The binder, a nanobody, covers a patch of helices and loops on a DUF3850 domain-containing protein from an unclassified Collinsella. This surface mixes hydrophobic side chains with amides and acids. All structures and outcomes here are computed predictions, and none has been measured in an experiment.

Target sequence: MTKSTVATLKIRPSIFDLIRKGIKEYEIRDSSLEGVDIICYLDSETGAFLGSFTVDGVERVGRSADQQTIERSGVNVDTFFELFPPASVGGPDALWVAKLQKPVDINDALGIG

Starting binder: QVQLQESGGGLVQAGGSLRLSCAASGQTSNVSSMGWFRQAPGKEREFVALIRLSDGKTWYADSVQGRFTISRDNAETTVYLQMNSLKPEDTAVYYCAAQRDPRGDGAKGTFYWGQGTQVTVSS

Backbone model:
């Protein structure tokens, strides 16, 4: 059987609330999410588990920040550029966009079933 | 609602300069940032420049860094884009954008867009 690949990521709880409500449908990171099937989220301050989601595809996008990528981020445009500055001023060469699909139980996410 | 009106587009030879203006009107009190995007045929609108109104911090796409300068008129909600050393690949419809942040919690606010102004750079 194929095992699920799990990424564990830190997130602000207020942003995770947007994911839980279905308002934020994409996870965006400056490190590779290639091959990730499930994302487990931890509170960025406390490390507490917040929840996990299945991933329906991962896209690598270049550094030209188009409208779609900025909108998918779920944050204001100035916050987006604070998080992901343009490469010419020290930002990442590429971004990774994962489509979040469904919540999944922590035991299933971690494979502890 | 926020209304945005661009002006200043046109035809210019490579190496030339243009200055775009964007005046915002309506409910402008909670506009957190203003800026410029551009769209060439068949492509997504791409970021060009942004200024945050609270502190004046600016950001530029890598493709325009050092050639374009965004600025604002504090007395009126108006932003300008000075475009120098223009290249044929800068040819696009340029859209003024404004984003409101009425919640203050970092969640994405509504984007407002102008109708666009054509910039054409000939070689």
């Amino acid at each position: 059987m194929t095992k699920s690949t799990v990424a564990t990521l830190k997130i602000r709880p207020s942003i995770f609330d947007l994911i839980r409500k279905g308002i934020k449908e994409y996870e965006i990171r400056d490190s590779s999410l290639e091959g990730v099937d499930i994302i487990c989220y931890l509170d960025s301050e406390t490390g507490a588990f917040l929840g996990s989601f299945t991933v329906d595809g991962v896209e690598r996008v270049g550094r030209s920040a188009d409208q779609q990528t900025i909108e998918r981020s779920g944050v204001n445009v100035d916050t987006f550029f604070e998080l992901f500055p343009p490469a010419s001023v020290g930002g990442p060469d590429a971004l990774w966009v994962a489509k979040l699909q469904k919540p999944v139980d922590i035991n299933d996410a971690l494979g502890i079933g | 609602q926020v209304q945005l009106q661009e002006s200043g587009g046109g035809l210019v030879q490579a190496g030339g300069s243009l200055r775009l203006s964007c005046a915002a009107s309506g409910q402008t009190s909670n506009v957190s940032s203003m800026g410029w995007f551009r769209q060439a045929p068949g492509k997504e609108r791409e970021f060009v420049a942004l200024i945050r109104l609270s502190d004046g911090k600016t950001w530029y796409a890598d493709s325009v860094q050092g050639r374009f300068t965004i600025s604002r008129d504090n007395a009126e909600t108006t932003v300008y884009l000075q475009m120098n050393s223009l290249k044929p690949e800068d040819t696009a419809v340029y859209y003024c954008a404004a984003q409101r942040d009425p919640r203050g919690d970092g969640a994405k606010g509504t984007f407002y867009w102008g109708q666009g102004t054509q910039v054409t750079v000939s070689s």

Numbering runs sequentially along each chain and follows no antibody scheme. Each design is made from and compared with the current lead, initially the starting binder.

## Design 1

In the binder's CDR3, G106 grazes target G74, V75 and N76, while K108 rests against E71, G74 and V75 and makes a backbone hydrogen bond to G74. What effect do G106P and K108R have on affinity?

Prediction: There is no discernible effect on computed affinity. Both new residues only skim the target, and the G74 bond is lost, which suggests it is dispensable. The lead is unchanged.

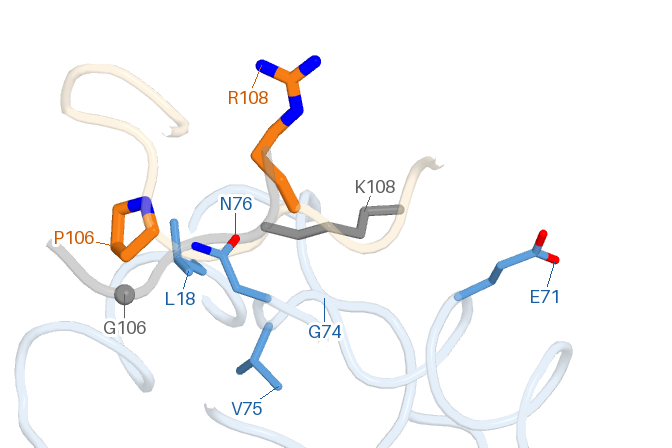
G106P and K108R near target L18, E71 and G74 to N76, with old side chains gray, new ones orange and target residues blue. Each close-up shows one of several predicted models, with close polar atoms joined by dashes; only those that persist from model to model count as bonds in the text.

## Design 2

CDR3 residue R100 lightly brushes target N76. What verdict would you give R100G?

Prediction: Neutral; modelled binding is flat, and the lead stays. Glycine brushes N76 too, so the long arginine side chain probably adds little.

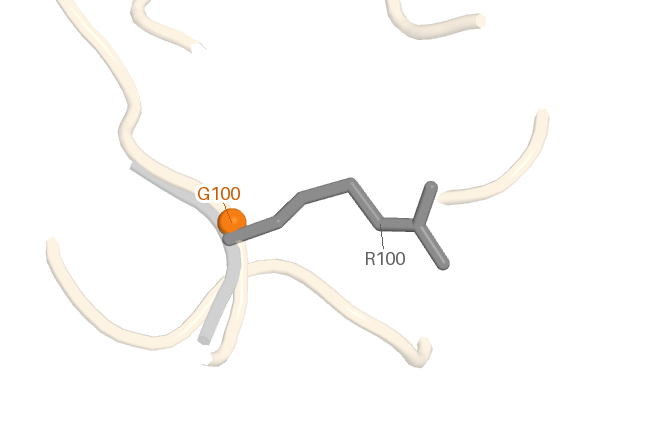
R100G, with no target residue near enough to draw.

## Design 3

The binder's S33, in CDR1, grazes target V77, and W59, in CDR2, lies across the helical residues D78, F81 and E82. How does predicted affinity change with S33Y and W59L?

Prediction: Predicted affinity falls sharply, and the pair is discarded. No reliable pose emerges. Crowding by tyrosine or loss of the tryptophan ring could be responsible.

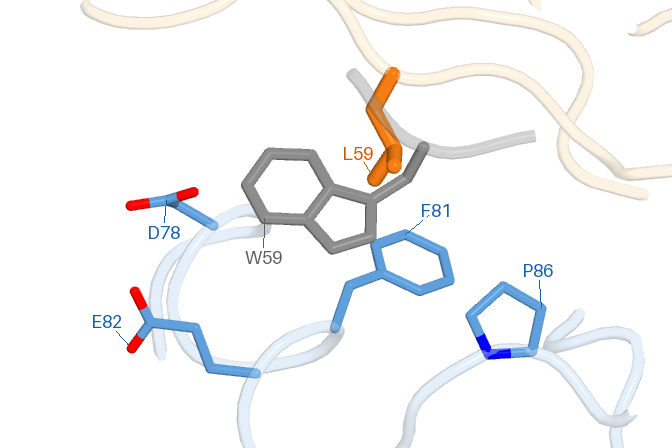
W59L beside target D78, F81, E82 and P86.

## Design 4

CDR2 residue R52 forms salt bridges with target D78 and E82. Is R52T harmful or helpful to the complex?

Prediction: Neither; it is modelled as roughly neutral and is not kept. Threonine scarcely reaches D78, while binder W59 trades D78 for target P85 and P86. These salt bridges appear replaceable.

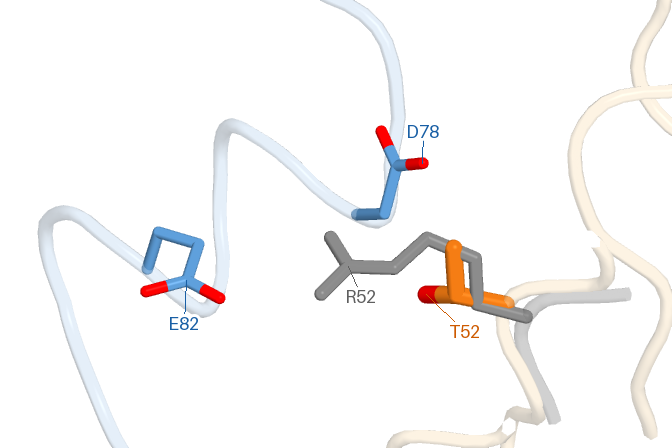
R52T beside target D78 and E82.

## Design 5

Binder G106 skims target G74 to N76, and K108 contacts E71, G74 and V75. Would a variant with G106F and K108M bind less well than the current lead?

Prediction: No, it is expected to bind about as well, and the lead stands. Phenylalanine finds no lasting contact. Methionine keeps lysine's packing without the backbone bond, suggesting that a positive charge is unnecessary here.

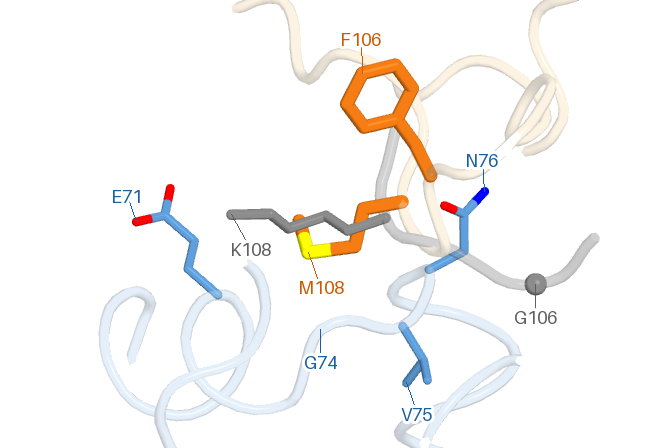
G106F and K108M near target E71, G74, V75 and N76.

## Design 6

The backbone of CDR3 residue G109 hydrogen bonds to target N76. How does G109N affect affinity?

Prediction: Computed affinity shows no clear change, so glycine stays. Binder positions 109 and 101 both lose their bonds to N76, perhaps offset by new packing between binder F111 and target E71.

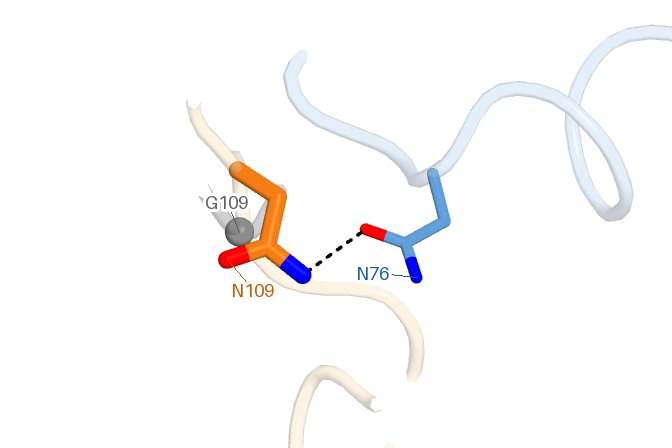
G109N beside target N76.

## Design 7

CDR3 residue A107 makes glancing contact with target L18 and G74 to N76. What is your verdict on A107P?

Prediction: Neutral; predicted binding is level, and alanine stays. Proline settles against L18, but binder D101 loses target N76, so gains and losses may cancel.

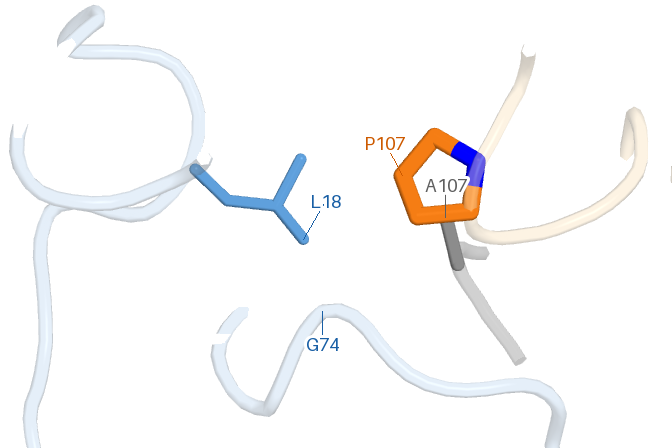
A107P near target L18 and G74.

## Design 8

In CDR3, D101 hydrogen bonds to target N76 and F111 presses against target V77. What happens to predicted affinity with D101N and F111L?

Prediction: It holds steady, and the pair is not adopted. Asparagine only grazes N76, and the smaller leucine has no stable target contact. A flat result for a pair leaves each substitution's own effect open.

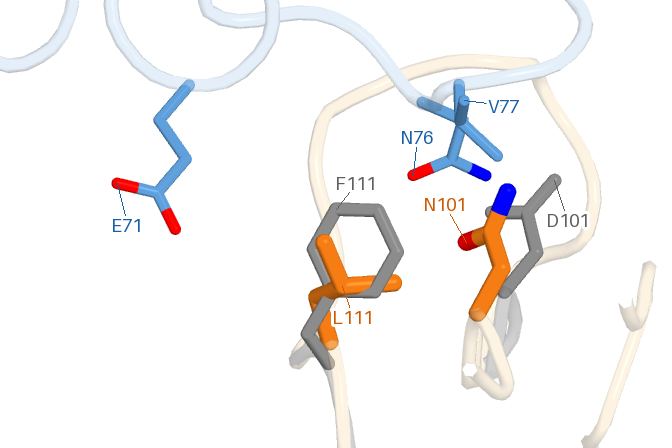
D101N and F111L near target E71, N76 and V77.

## Design 9

CDR3 residue Q99 hydrogen bonds to target N76 and the V77 backbone, while K108 lies against target E71, G74 and V75. Do Q99H and K108Y together harm or help the complex?

Prediction: They are very harmful in the model and are dropped. The binder cannot be placed with confidence. Since position 108 tolerates arginine and methionine, losing glutamine's bonds is a plausible cause, though tyrosine's bulk may also matter.

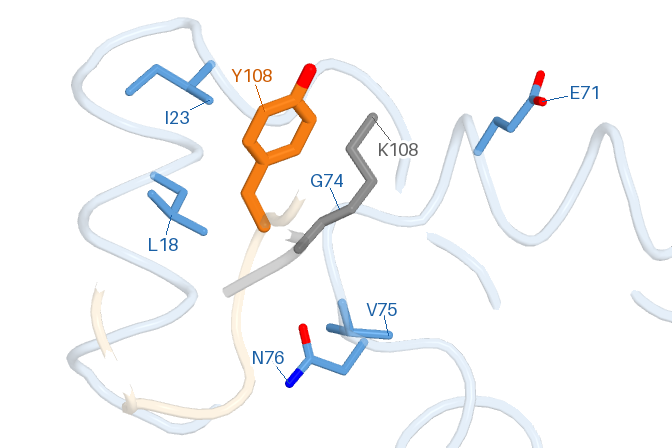
K108Y among target L18, I23, E71 and G74 to N76.

## Design 10

Binder W59 covers target D78, F81 and E82. Would the W59F variant bind less well than the current lead?

Prediction: Yes, it is predicted to bind less well, so tryptophan stays. Phenylalanine meets the same residues, but its smaller ring probably covers them less fully. Binder D101 also loses its hold on target N76.

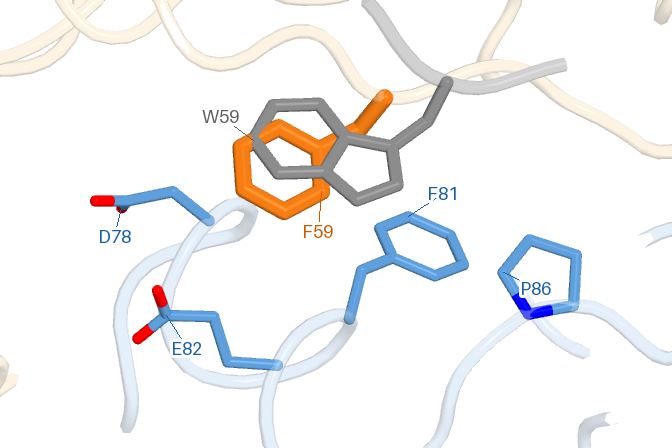
W59F against target D78, F81, E82 and P86.

## Design 11

Binder D101 sits against target N76 and hydrogen bonds to it. What effect does D101N alone have on affinity?

Prediction: Computed affinity increases, and this design becomes the current lead. Asparagine itself hardly meets N76, but binder S32 and the R100 backbone now bond to that residue, and P102 packs against it. Removing the charge may let the loops settle around N76. By comparison, F111L probably cancels this gain in design 8.

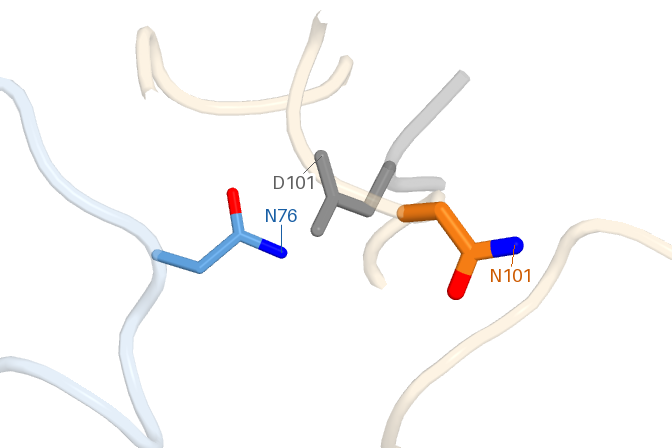
D101N beside target N76.

## Design 12

In the current lead, W59 spans target D78, F81, E82 and P86. How would you judge W59L?

Prediction: Strongly unfavourable; modelled binding goes far down, and no trustworthy pose remains. Tryptophan is retained. With phenylalanine worse and leucine much worse, this site seems to need a broad aromatic face. W59L alone could account for design 3.

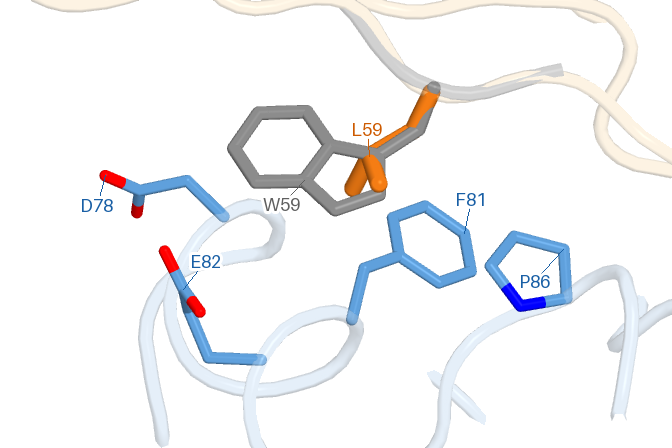
W59L laid onto the earlier design's pose, with target D78, F81, E82 and P86.

## Design 13

CDR1 residue S32 hydrogen bonds to target N76. What change in predicted affinity follows S32F?

Prediction: Predicted affinity falls, and serine stays. Phenylalanine contacts N76 and D78 but cannot replace the hydroxyl's bond. Binder Q99 and R100 also lose their bonds to N76, so the ring probably disrupts the surrounding polar network.

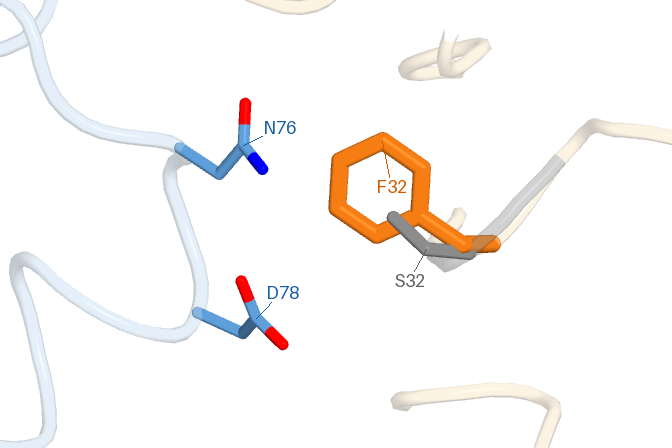
S32F beside target N76 and D78.

## Design 14

Binder Q99 bonds to target N76 and the V77 backbone, and P102, also in CDR3, leans on N76. Is combining Q99R with P102Y harmful or helpful?

Prediction: It is severely harmful to predicted binding and is rejected. No dependable pose is available to explain why. Both side chains are larger, and either might crowd N76.

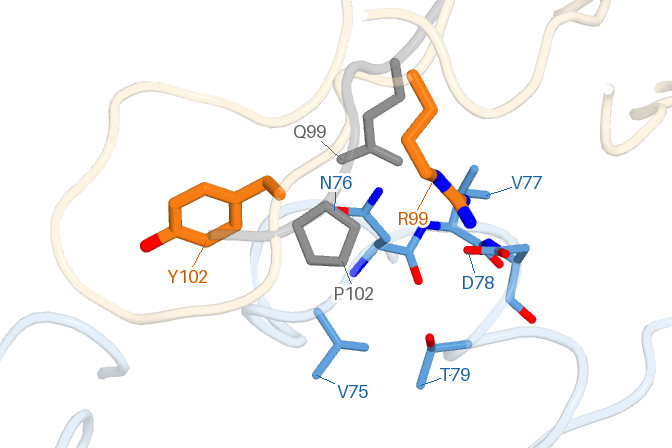
Q99R and P102Y laid onto the earlier design's pose, with target V75 to T79.

## Design 15

The amide of binder Q99 links target N76 and the V77 backbone. Would the Q99E variant bind less well than the current lead?

Prediction: Yes, weaker binding is expected, so glutamine stays. Glutamate keeps the V77 bond but loses the one to N76, as do binder S32 and R100. Its shape resembles glutamine's, so the likely problem is its charge or its inability to donate a hydrogen bond.

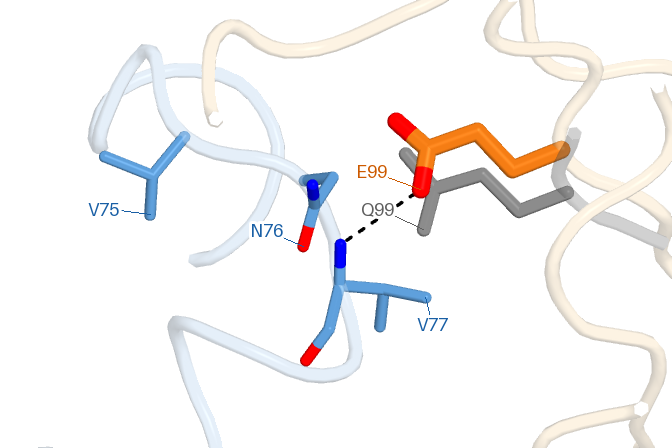
Q99E beside target V75, N76 and V77.

## Design 16

In CDR2, L50 nestles against target V77, D78 and F81, and R52 pairs with the charges of D78 and E82. How do L50V and R52N affect affinity?

Prediction: Modelled affinity increases, and both join D101N in the current lead. Valine still contacts V77 and D78, and asparagine hydrogen bonds to D78. Framework residue F47 gains packing with target I70 and V77 and a backbone bond to Q67, while binder R45 lets go of Q67. The shorter side chains may let the binder seat itself better, though neither can be credited separately.

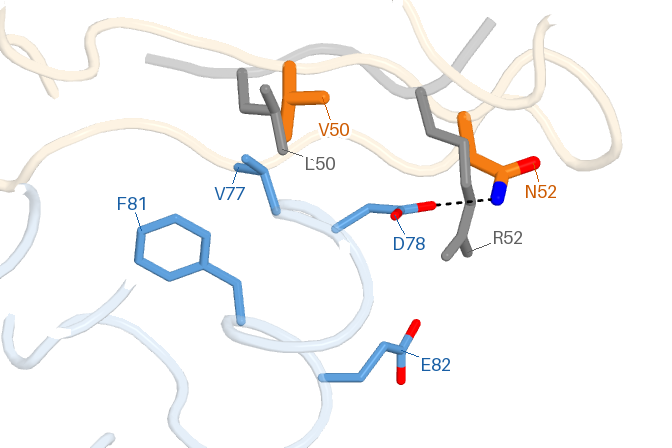
L50V and R52N near target V77, D78, F81 and E82.

## Design 17

Binder V50 rests on target V77 and D78, and D105, in CDR3, meets target L18. What verdict would you give V50S with D105G?

Prediction: Highly unfavourable; computed binding drops steeply, and the lead stands. Serine only brushes V77, and glycine skims target I15 and L18. Putting a polar group beside hydrophobic V77 is a likely cost, but lost L18 packing or a looser CDR3 could contribute.

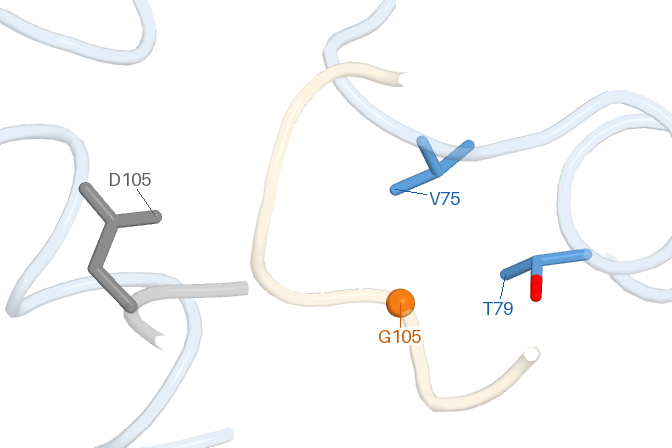
D105G with the old binder laid onto the new pose, showing target V75 and T79.

## Design 18

Binder P102 sits against target N76. How does predicted affinity respond to P102Y alone?

Prediction: Predicted affinity falls, and proline is kept. Tyrosine makes no consistent target contact, and binder R103 comes near the like charge of target K21. Proline's rigid ring probably helps shape the loop. The larger drop in design 14, though from an earlier lead, suggests that Q99R adds harm of its own.

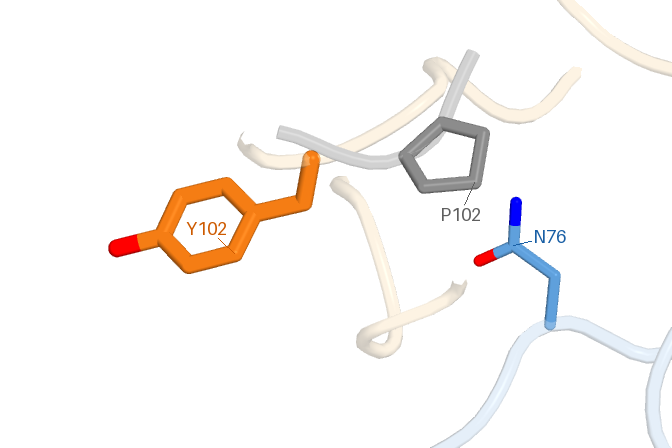
P102Y near target N76.

## What this target wants from a binder

The best design overall is design 16, which carries L50V, R52N and D101N. It is predicted to bind better than the starting binder, and its interface is modelled with confidence.

Final sequence: QVQLQESGGGLVQAGGSLRLSCAASGQTSNVSSMGWFRQAPGKEREFVAVINLSDGKTWYADSVQGRFTISRDNAETTVYLQMNSLKPEDTAVYYCAAQRNPRGDGAKGTFYWGQGTQVTVSS

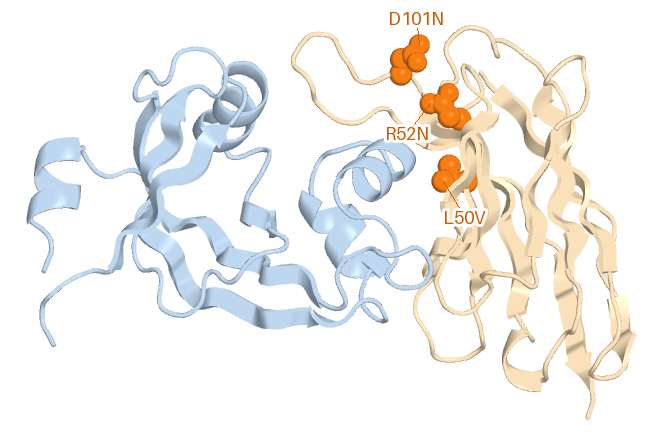
The whole final complex, with the target pale blue, the binder pale orange and the side chains that differ from the start as orange spheres.

Along the target helix bearing V77, D78, F81 and E82, the predictions favor tryptophan at binder position 59 and a compact hydrophobic valine at 50 paired with asparagine at 52. Arginine's salt bridges at 52 appear optional, while F111 against target V77 seems worth keeping. Binder F37, F47, K57 and D62 extend the interface to target Q67, I70, E82 and the P86 to S88 loop, though no substitution tests them.

Around target N76, the predictions favor a close-fitting network of uncharged binder groups: a small hydroxyl at 32, glutamine at 99, asparagine at 101 and proline at 102, supported by backbone hydrogen bonds. Positions 100 and 106 to 109 accept several substitutions without gain. The changes to avoid, on these predictions, are a smaller side chain at 59, bulky rings at 32 or 102, replacement of Q99, and a polar residue at 50 combined with glycine at 105.